The target is Orf10 of the putative prophage PSSB64-02 from Pseudomonas.

Target sequence: MAFGLRTFGADGALQINENSFTMRVVFTTVVDRSGWTLDGTFTGSGYRQWAVDGKPGNCTACLIPIGSFSDNTTQYETEMLDGVVRVYNYNRGFPAGKVLANVSSMRLLVVRFA

Starting antibody Fv, numbered sequentially along each chain: VH: EVQLVQSGAEVKKPGASVKVSCKASGYTFRAYFHHWVRQAPGQGLEWIGYIHPFDDKITYRRKFQGRVTMTADTSTSTVYMELSSLRSEDTAVYYCARSLQSAYVLGYWGQGTLVTVSS VL: DVQVTQSPSSLSASVGDRVTITCRSSQSVPEFYGLYYLSWYLHKPGKAPQLLIYEGSTRASGVPDRFSGSGSGTDFTLTISSLQPEDFATYYCQQYDDNTLTFGQGTKVEIK

Predicted structure:
């Protein structure tokens, strides 16, 4: 026996049922200059991480600036891992001029898409 | 609530080994660093090392390298510290601690386990 | 290896006194935009240590505002603005550097 909500379009076609996936935020937090674990890549480089119920195949992580920002703002970088979301205070893919993030705060969102 | 519950007091002879356990509850065990810190009678706090249950990342203070082994069991949410080749100066209260978000800030502590080494 | 020295080793004070404890590191304490990898703990006999201050100046959750941390570089200070009966304890600073944690030798605060 299945329970849930079903919705139908004007033509009677099923649109959403108990088996439908919708995008939803499954984790959110504010990421600021506090709480970093140094990783030894260069002076001051580090990460923060949180346990989440998700993996790269069904979740994505994004960051939204809090307050104003400019072209000169170096933002944090996310990484979705199996059971963990990680945020770095530097950009791992930037090969020259290892630069620490200078943003004060961003909101982390982990979104389930599957 | 976060809780760290350690195994009971131990009395050992010089040359033996001791294994202290620390059972965690109230948080996602795999998400945090876990530390061991000791205090010998009349002495200050002394950091021994840490382990992270996510990837078993381990660091020991150099003084303990070769005598200490830390393990984590995610199925029981328990961290262990084993200290071998015990000496009288290893008599201490041994604490487990869990980090905050940073690996290096010890926000939550177990009740301590007295290990006594006497001949 | 990093050496961490606290001053004084002990002190006697009365309830209501302002108490200042210093922590000096042999090397500059790592930091990220003014948030230093230096923490302060309170420890009473028979009890587990308790985190007071981290990142040099951030109070841990539930810690009264009479406790404050300050400092930079190699020199850090814990201040208790008005000592209370429950504040008689031994205080430790702790630094991170090179993947290791180092505690100071401790400062015992006793009732006069």

Every structure and binding effect here is computed, and however reasonable it looks, none has been measured.

Round 1 makes the substitution L:Y33F (L: and H: mark the antibody's light and heavy chains, and target residues have no prefix). This CDR-L1 tyrosine rests against R33 and N102 and hydrogen-bonds to the A101 backbone. The change is predicted to boost binding, and the variant becomes the parent, the design that later rounds build on. The phenylalanine loses the A101 bond but adds contact with V103 and S104, and its backbone bonds to R33. With its present neighbours, the ring may settle better without a hydroxyl.

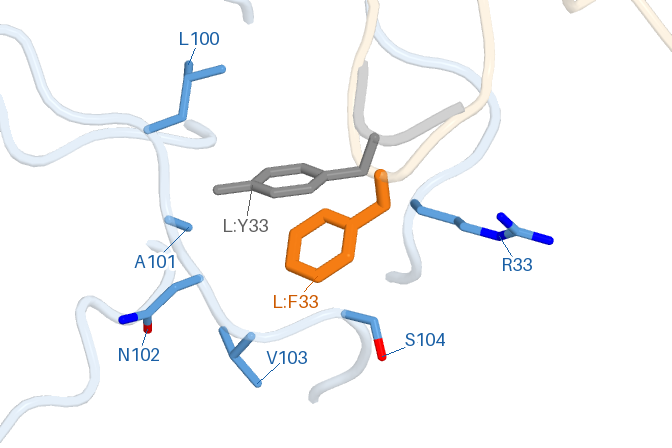
L:Y33F beside R33 and L100 to S104, with the old side chain gray, the new one orange and target residues blue. The close-ups each come from a single predicted structure, whose polar contacts are dashed; the text counts only contacts that most of the models share.

Round 2 tries L:F32L next door, where the phenylalanine lies against R33, W36, N89 and L100. The predicted gain is large, and the leucine is carried forward. It touches W36 and G44, while in CDR-H3, H:Q101 gains a hydrogen bond to R48 and H:S102 recovers one to the W36 backbone. A smaller side chain may let both loops seat more closely.

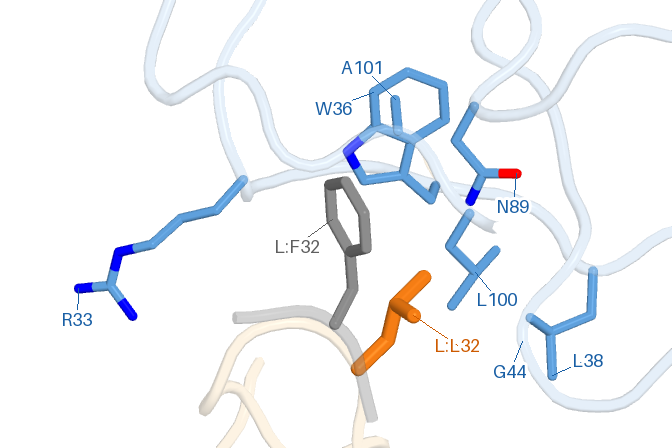
L:F32L among R33, W36, G44, N89 and L100.

In round 3, L:L35M replaces a CDR-L1 leucine that sits on R33 and S34. The modelled interaction gets weaker, so the parent stays. Methionine only grazes those residues, suggesting that the branched leucine fills this spot better than a flexible chain does.

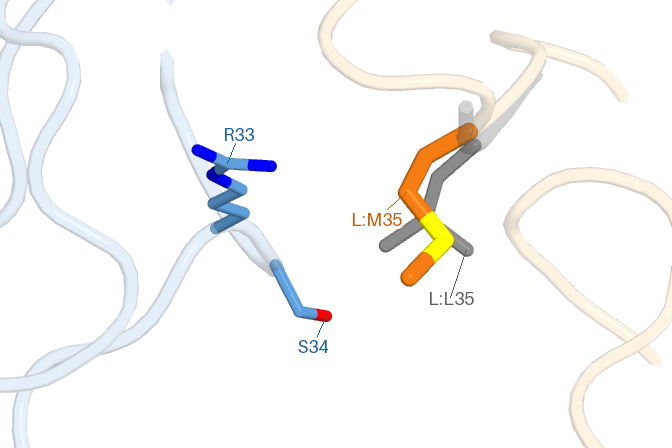
L:L35M next to R33 and S34.

Round 4 combines H:F33Y, L:L32P and L:G34L. H:F33 in CDR-H1 contacts T37, L:L32 contacts W36 and G44, and L:G34 has no consistent partner. The variant is predicted to bind far more weakly and is dropped. It cannot be placed reliably on the target, so there are no new contacts to read. Adding a proline and removing a glycine could distort CDR-L1, though no substitution is tested alone.

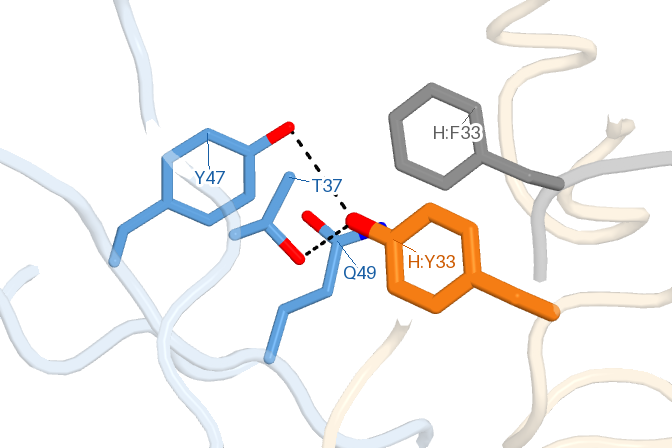
H:F33Y with T37, Y47 and Q49.

Round 5 brings together H:Y104L, L:F33D and L:E55N. H:Y104 in CDR-H3 covers T37 and L38 and bonds to the L38 backbone, while L:F33 now leans on R33, W36 and N89. L:E55 in CDR-L2 hydrogen-bonds to S34 and the G35 backbone. A large predicted loss leaves the parent in place. No dependable binding geometry emerges, perhaps because two aromatic surfaces vanish just as a polar anchor is shortened.

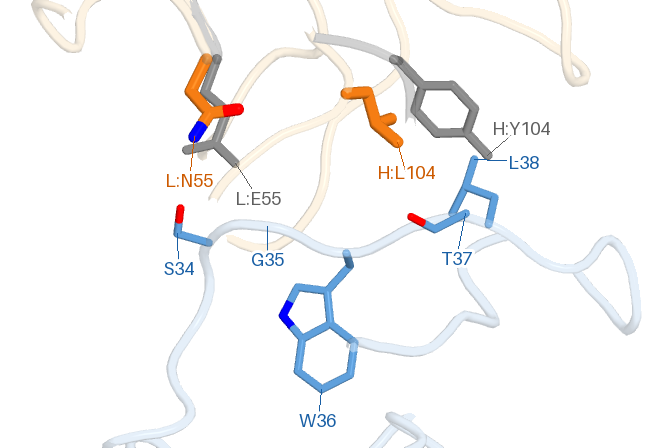
H:Y104L and L:E55N laid onto the parent's pose, along S34 to L38.

The substitutions in round 6 are H:A31G, H:S102W and L:E55Q. H:A31 touches A51, H:S102 bonds to the backbones of G35 and W36, and L:E55 holds S34 and G35. Together they are predicted to diminish binding sharply, and none is kept. The complex is too uncertain to interpret. Tryptophan may be too bulky where serine lies against the target's main chain, but the other changes could also contribute.

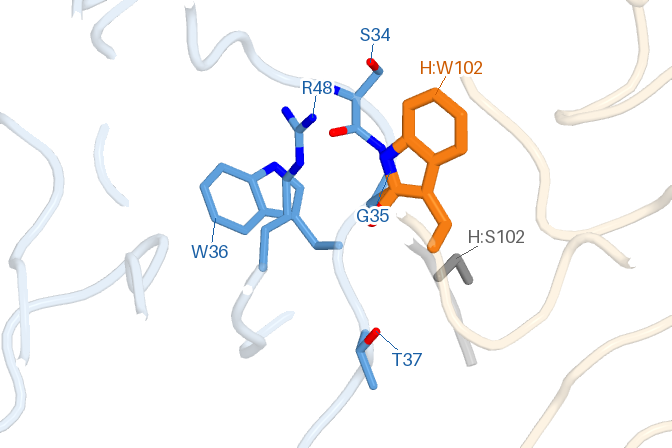
H:S102W near S34 to T37 and R48.

Round 7 tests H:F54H, L:L32F and L:L35E. H:F54 in CDR-H2 rests on L81 and V84, L:L32 on W36 and G44, and L:L35 on R33 and S34. The modelled interaction gets much weaker, and the parent is retained. The variant finds no well-defined position on the target. It undoes the favourable change of round 2 and makes two hydrophobic residues polar, any of which might be costly.

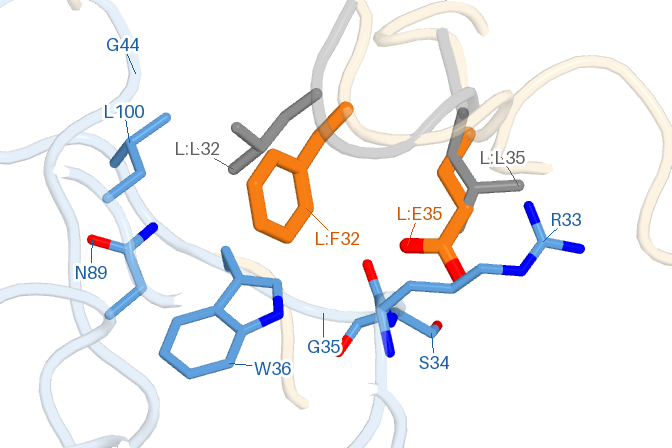
L:L32F and L:L35E laid onto the parent's pose, near R33, S34, W36 and G44.

Round 8 pairs H:D55E with L:Y54F. The CDR-H2 aspartate forms a salt bridge with R86, and the framework tyrosine makes no lasting target contact. This variant is predicted to bind more tightly and becomes the parent. H:E55 keeps the salt bridge, and L:F54 brushes S34. The H:A31 backbone gains a bond to Q49, while H:S102 loses its backbone bond to G35. Glutamate's extra reach may ease the fit to R86, although the two substitutions cannot be credited separately.

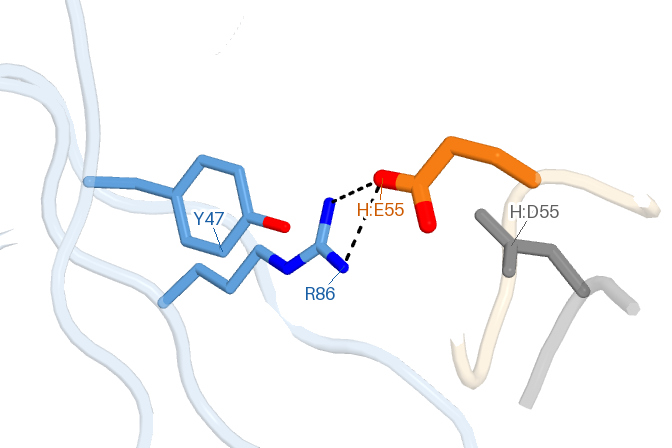
H:D55E with Y47 and R86, the previous binder laid onto the new pose.

Round 9 introduces H:Q101L and L:F33K. The glutamine lies against R48 and W50 and hydrogen-bonds to R48 and the Q49 backbone. The phenylalanine contacts R33, W36 and N89. The predicted loss is large, and both changes are discarded. With no trustworthy structure, only chemistry offers a reason: leucine cannot make side-chain hydrogen bonds, and lysine would bring positive charge near R33.

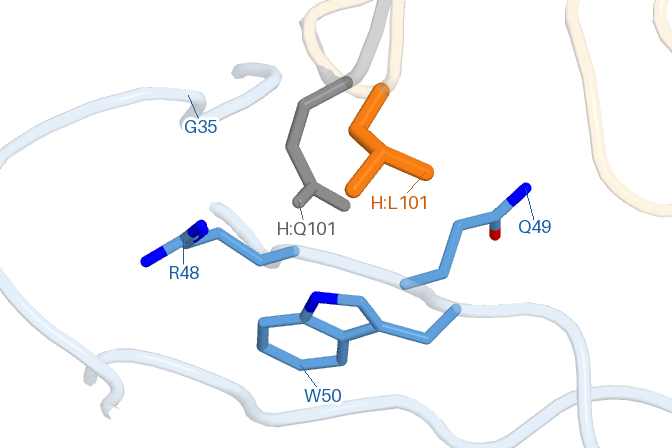
H:Q101L laid onto the parent's pose, with G35, R48, Q49 and W50.

Round 10 applies H:F54I, H:A103D and L:E55L. H:F54 covers L81 and V84, H:A103 nestles against T37 and bonds to it through its own backbone, and L:E55 bonds to S34 and G35. The set is predicted to diminish binding greatly, so the parent stands. How this variant would dock is unclear. A charge crowded against T37 and the removal of the glutamate's hydrogen bonds are both plausible causes.

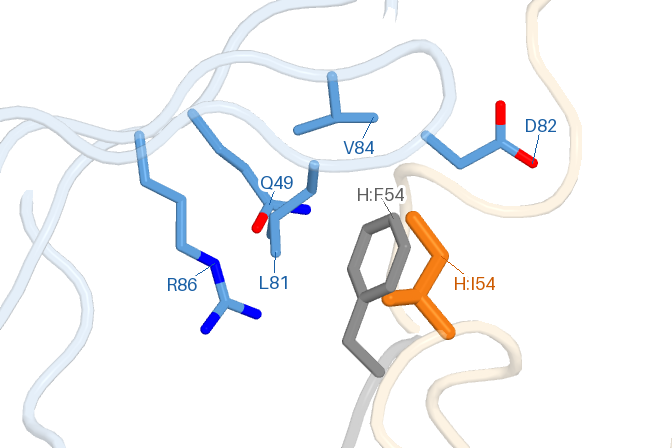
H:F54I laid onto the parent's pose, near L81, D82 and V84.

Round 11 makes H:F54E alone, replacing the ring that sits on L81 and V84. The variant is predicted to bind more weakly and is set aside. Glutamate merely skims L81, D82 and V84. A carboxylate probably suits this hydrophobic patch poorly, especially with the acidic D82 nearby.

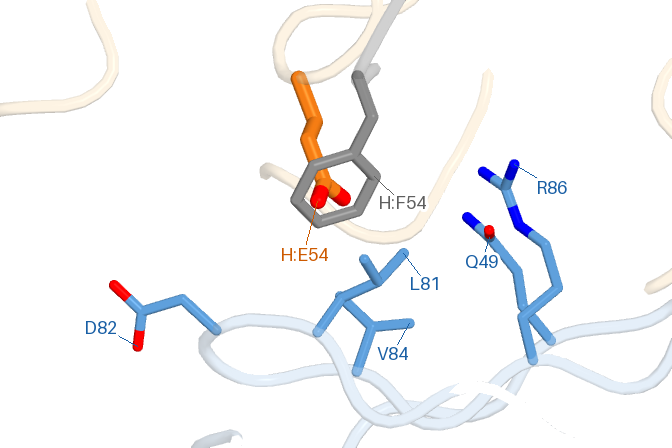
H:F54E beside Q49, L81, D82, V84 and R86.

In round 12, L:E55A changes only the glutamate that bonds to S34 and the G35 backbone. The result is a large predicted loss, and the parent is unchanged. No reliable pose remains. Alanine's side chain cannot accept hydrogen bonds, so these bonds probably anchor the interface. Replacing the same residue may also explain part of rounds 5, 6 and 10.

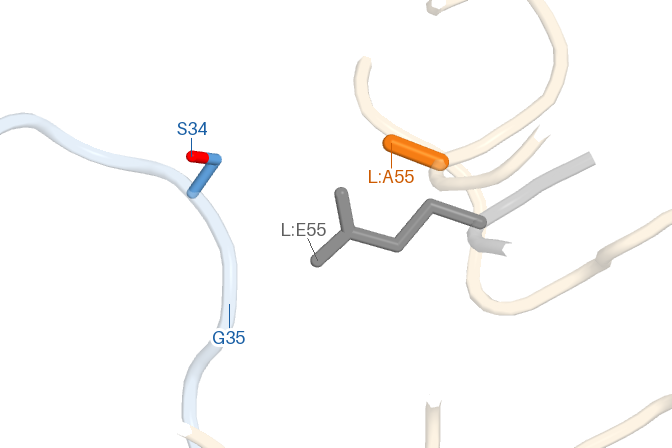
L:E55A facing S34 and G35.

Round 13 replaces three phenylalanines through H:F33N, H:F54W and L:F33L. In the parent, H:F33 touches T37 and Y47, H:F54 touches L81 and V84, and L:F33 touches R33, W36 and N89. The modelled interaction gets weaker, and nothing is carried forward. H:N33 has no stable contact, H:W54 trades V84 for D82, and L:L33 keeps R33 but exchanges W36 and N89 for V103. Poorer packing at any of these sites could account for the result.

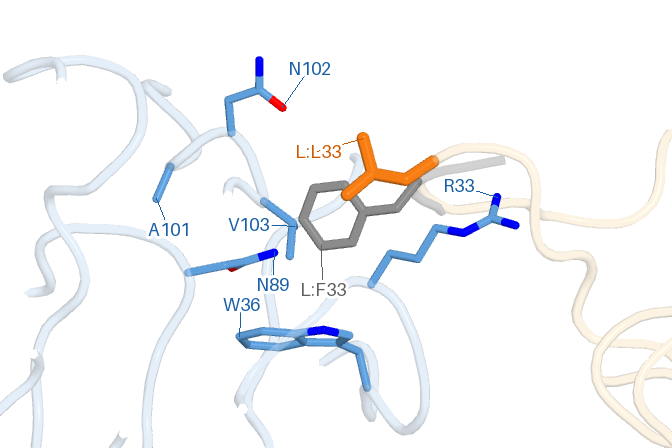
L:F33L among R33, W36, N89 and V103.

Round 14 joins H:H52F with the reversions L:F33Y and L:F54Y. H:H52 in CDR-H2 has no steady partner in the parent, L:F33 contacts R33, W36 and N89, and L:F54 grazes S34. A predicted gain makes this the new parent. H:F52 lightly touches Y47, Q49 and R86, and L:Y54 still only brushes S34. L:Y33 keeps R33 and W36 and adds hydrogen bonds to N89 and the A101 backbone. The hydroxyl removed in round 1 may be useful now that its neighbour is L:L32, but the gain could also come from the other substitutions.

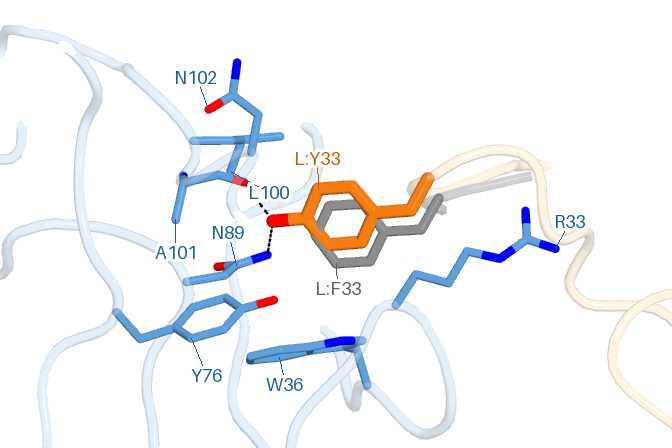
L:F33Y with R33, W36, N89 and A101.

The round 14 design is the best overall and is predicted to bind far more tightly than the start, from which it differs by H:H52F, H:D55E and L:F32L.

Final sequence: VH: EVQLVQSGAEVKKPGASVKVSCKASGYTFRAYFHHWVRQAPGQGLEWIGYIFPFEDKITYRRKFQGRVTMTADTSTSTVYMELSSLRSEDTAVYYCARSLQSAYVLGYWGQGTLVTVSS VL: DVQVTQSPSSLSASVGDRVTITCRSSQSVPELYGLYYLSWYLHKPGKAPQLLIYEGSTRASGVPDRFSGSGSGTDFTLTISSLQPEDFATYYCQQYDDNTLTFGQGTKVEIK

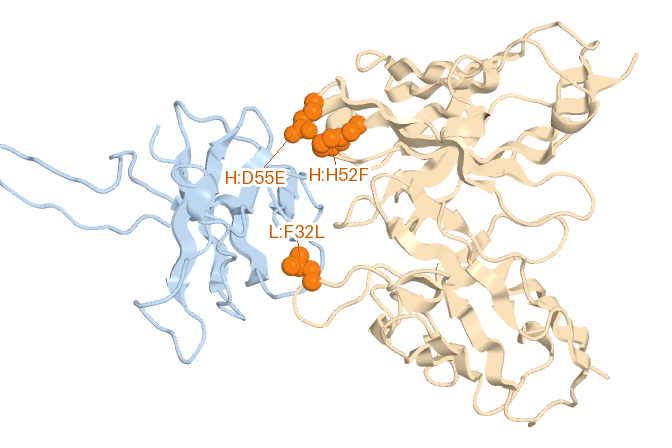
The whole final complex, with the target pale blue, the binder pale orange and side chains that differ from the start as orange spheres.

The predictions favour a binder that grips the target loop from R33 to L38, largely through hydrogen bonds to its backbone. The clearest requirement is L:E55, bonding to S34 and G35. The small H:S102 and H:A103 and the aromatic H:F33, H:Y104 and L:Y37 line the same loop, though none was varied alone. In CDR-L1, the preference is for leucine at L:32 and L:35 with an aromatic ring at L:33, where the value of a hydroxyl appears to depend on context.

Beyond that loop, the favoured design offers polar H:Q101 to R48, Q49 and W50, hydrophobic H:F54 to L81 and V84, and acidic H:E55 to R86. Single substitutions argue against alanine at L:55, phenylalanine at L:32, methionine at L:35 and glutamate at H:54. Less directly, the combined substitutions caution against charge at L:33 or H:103, bulk at H:102, proline at L:32 and a nonpolar side chain at H:101.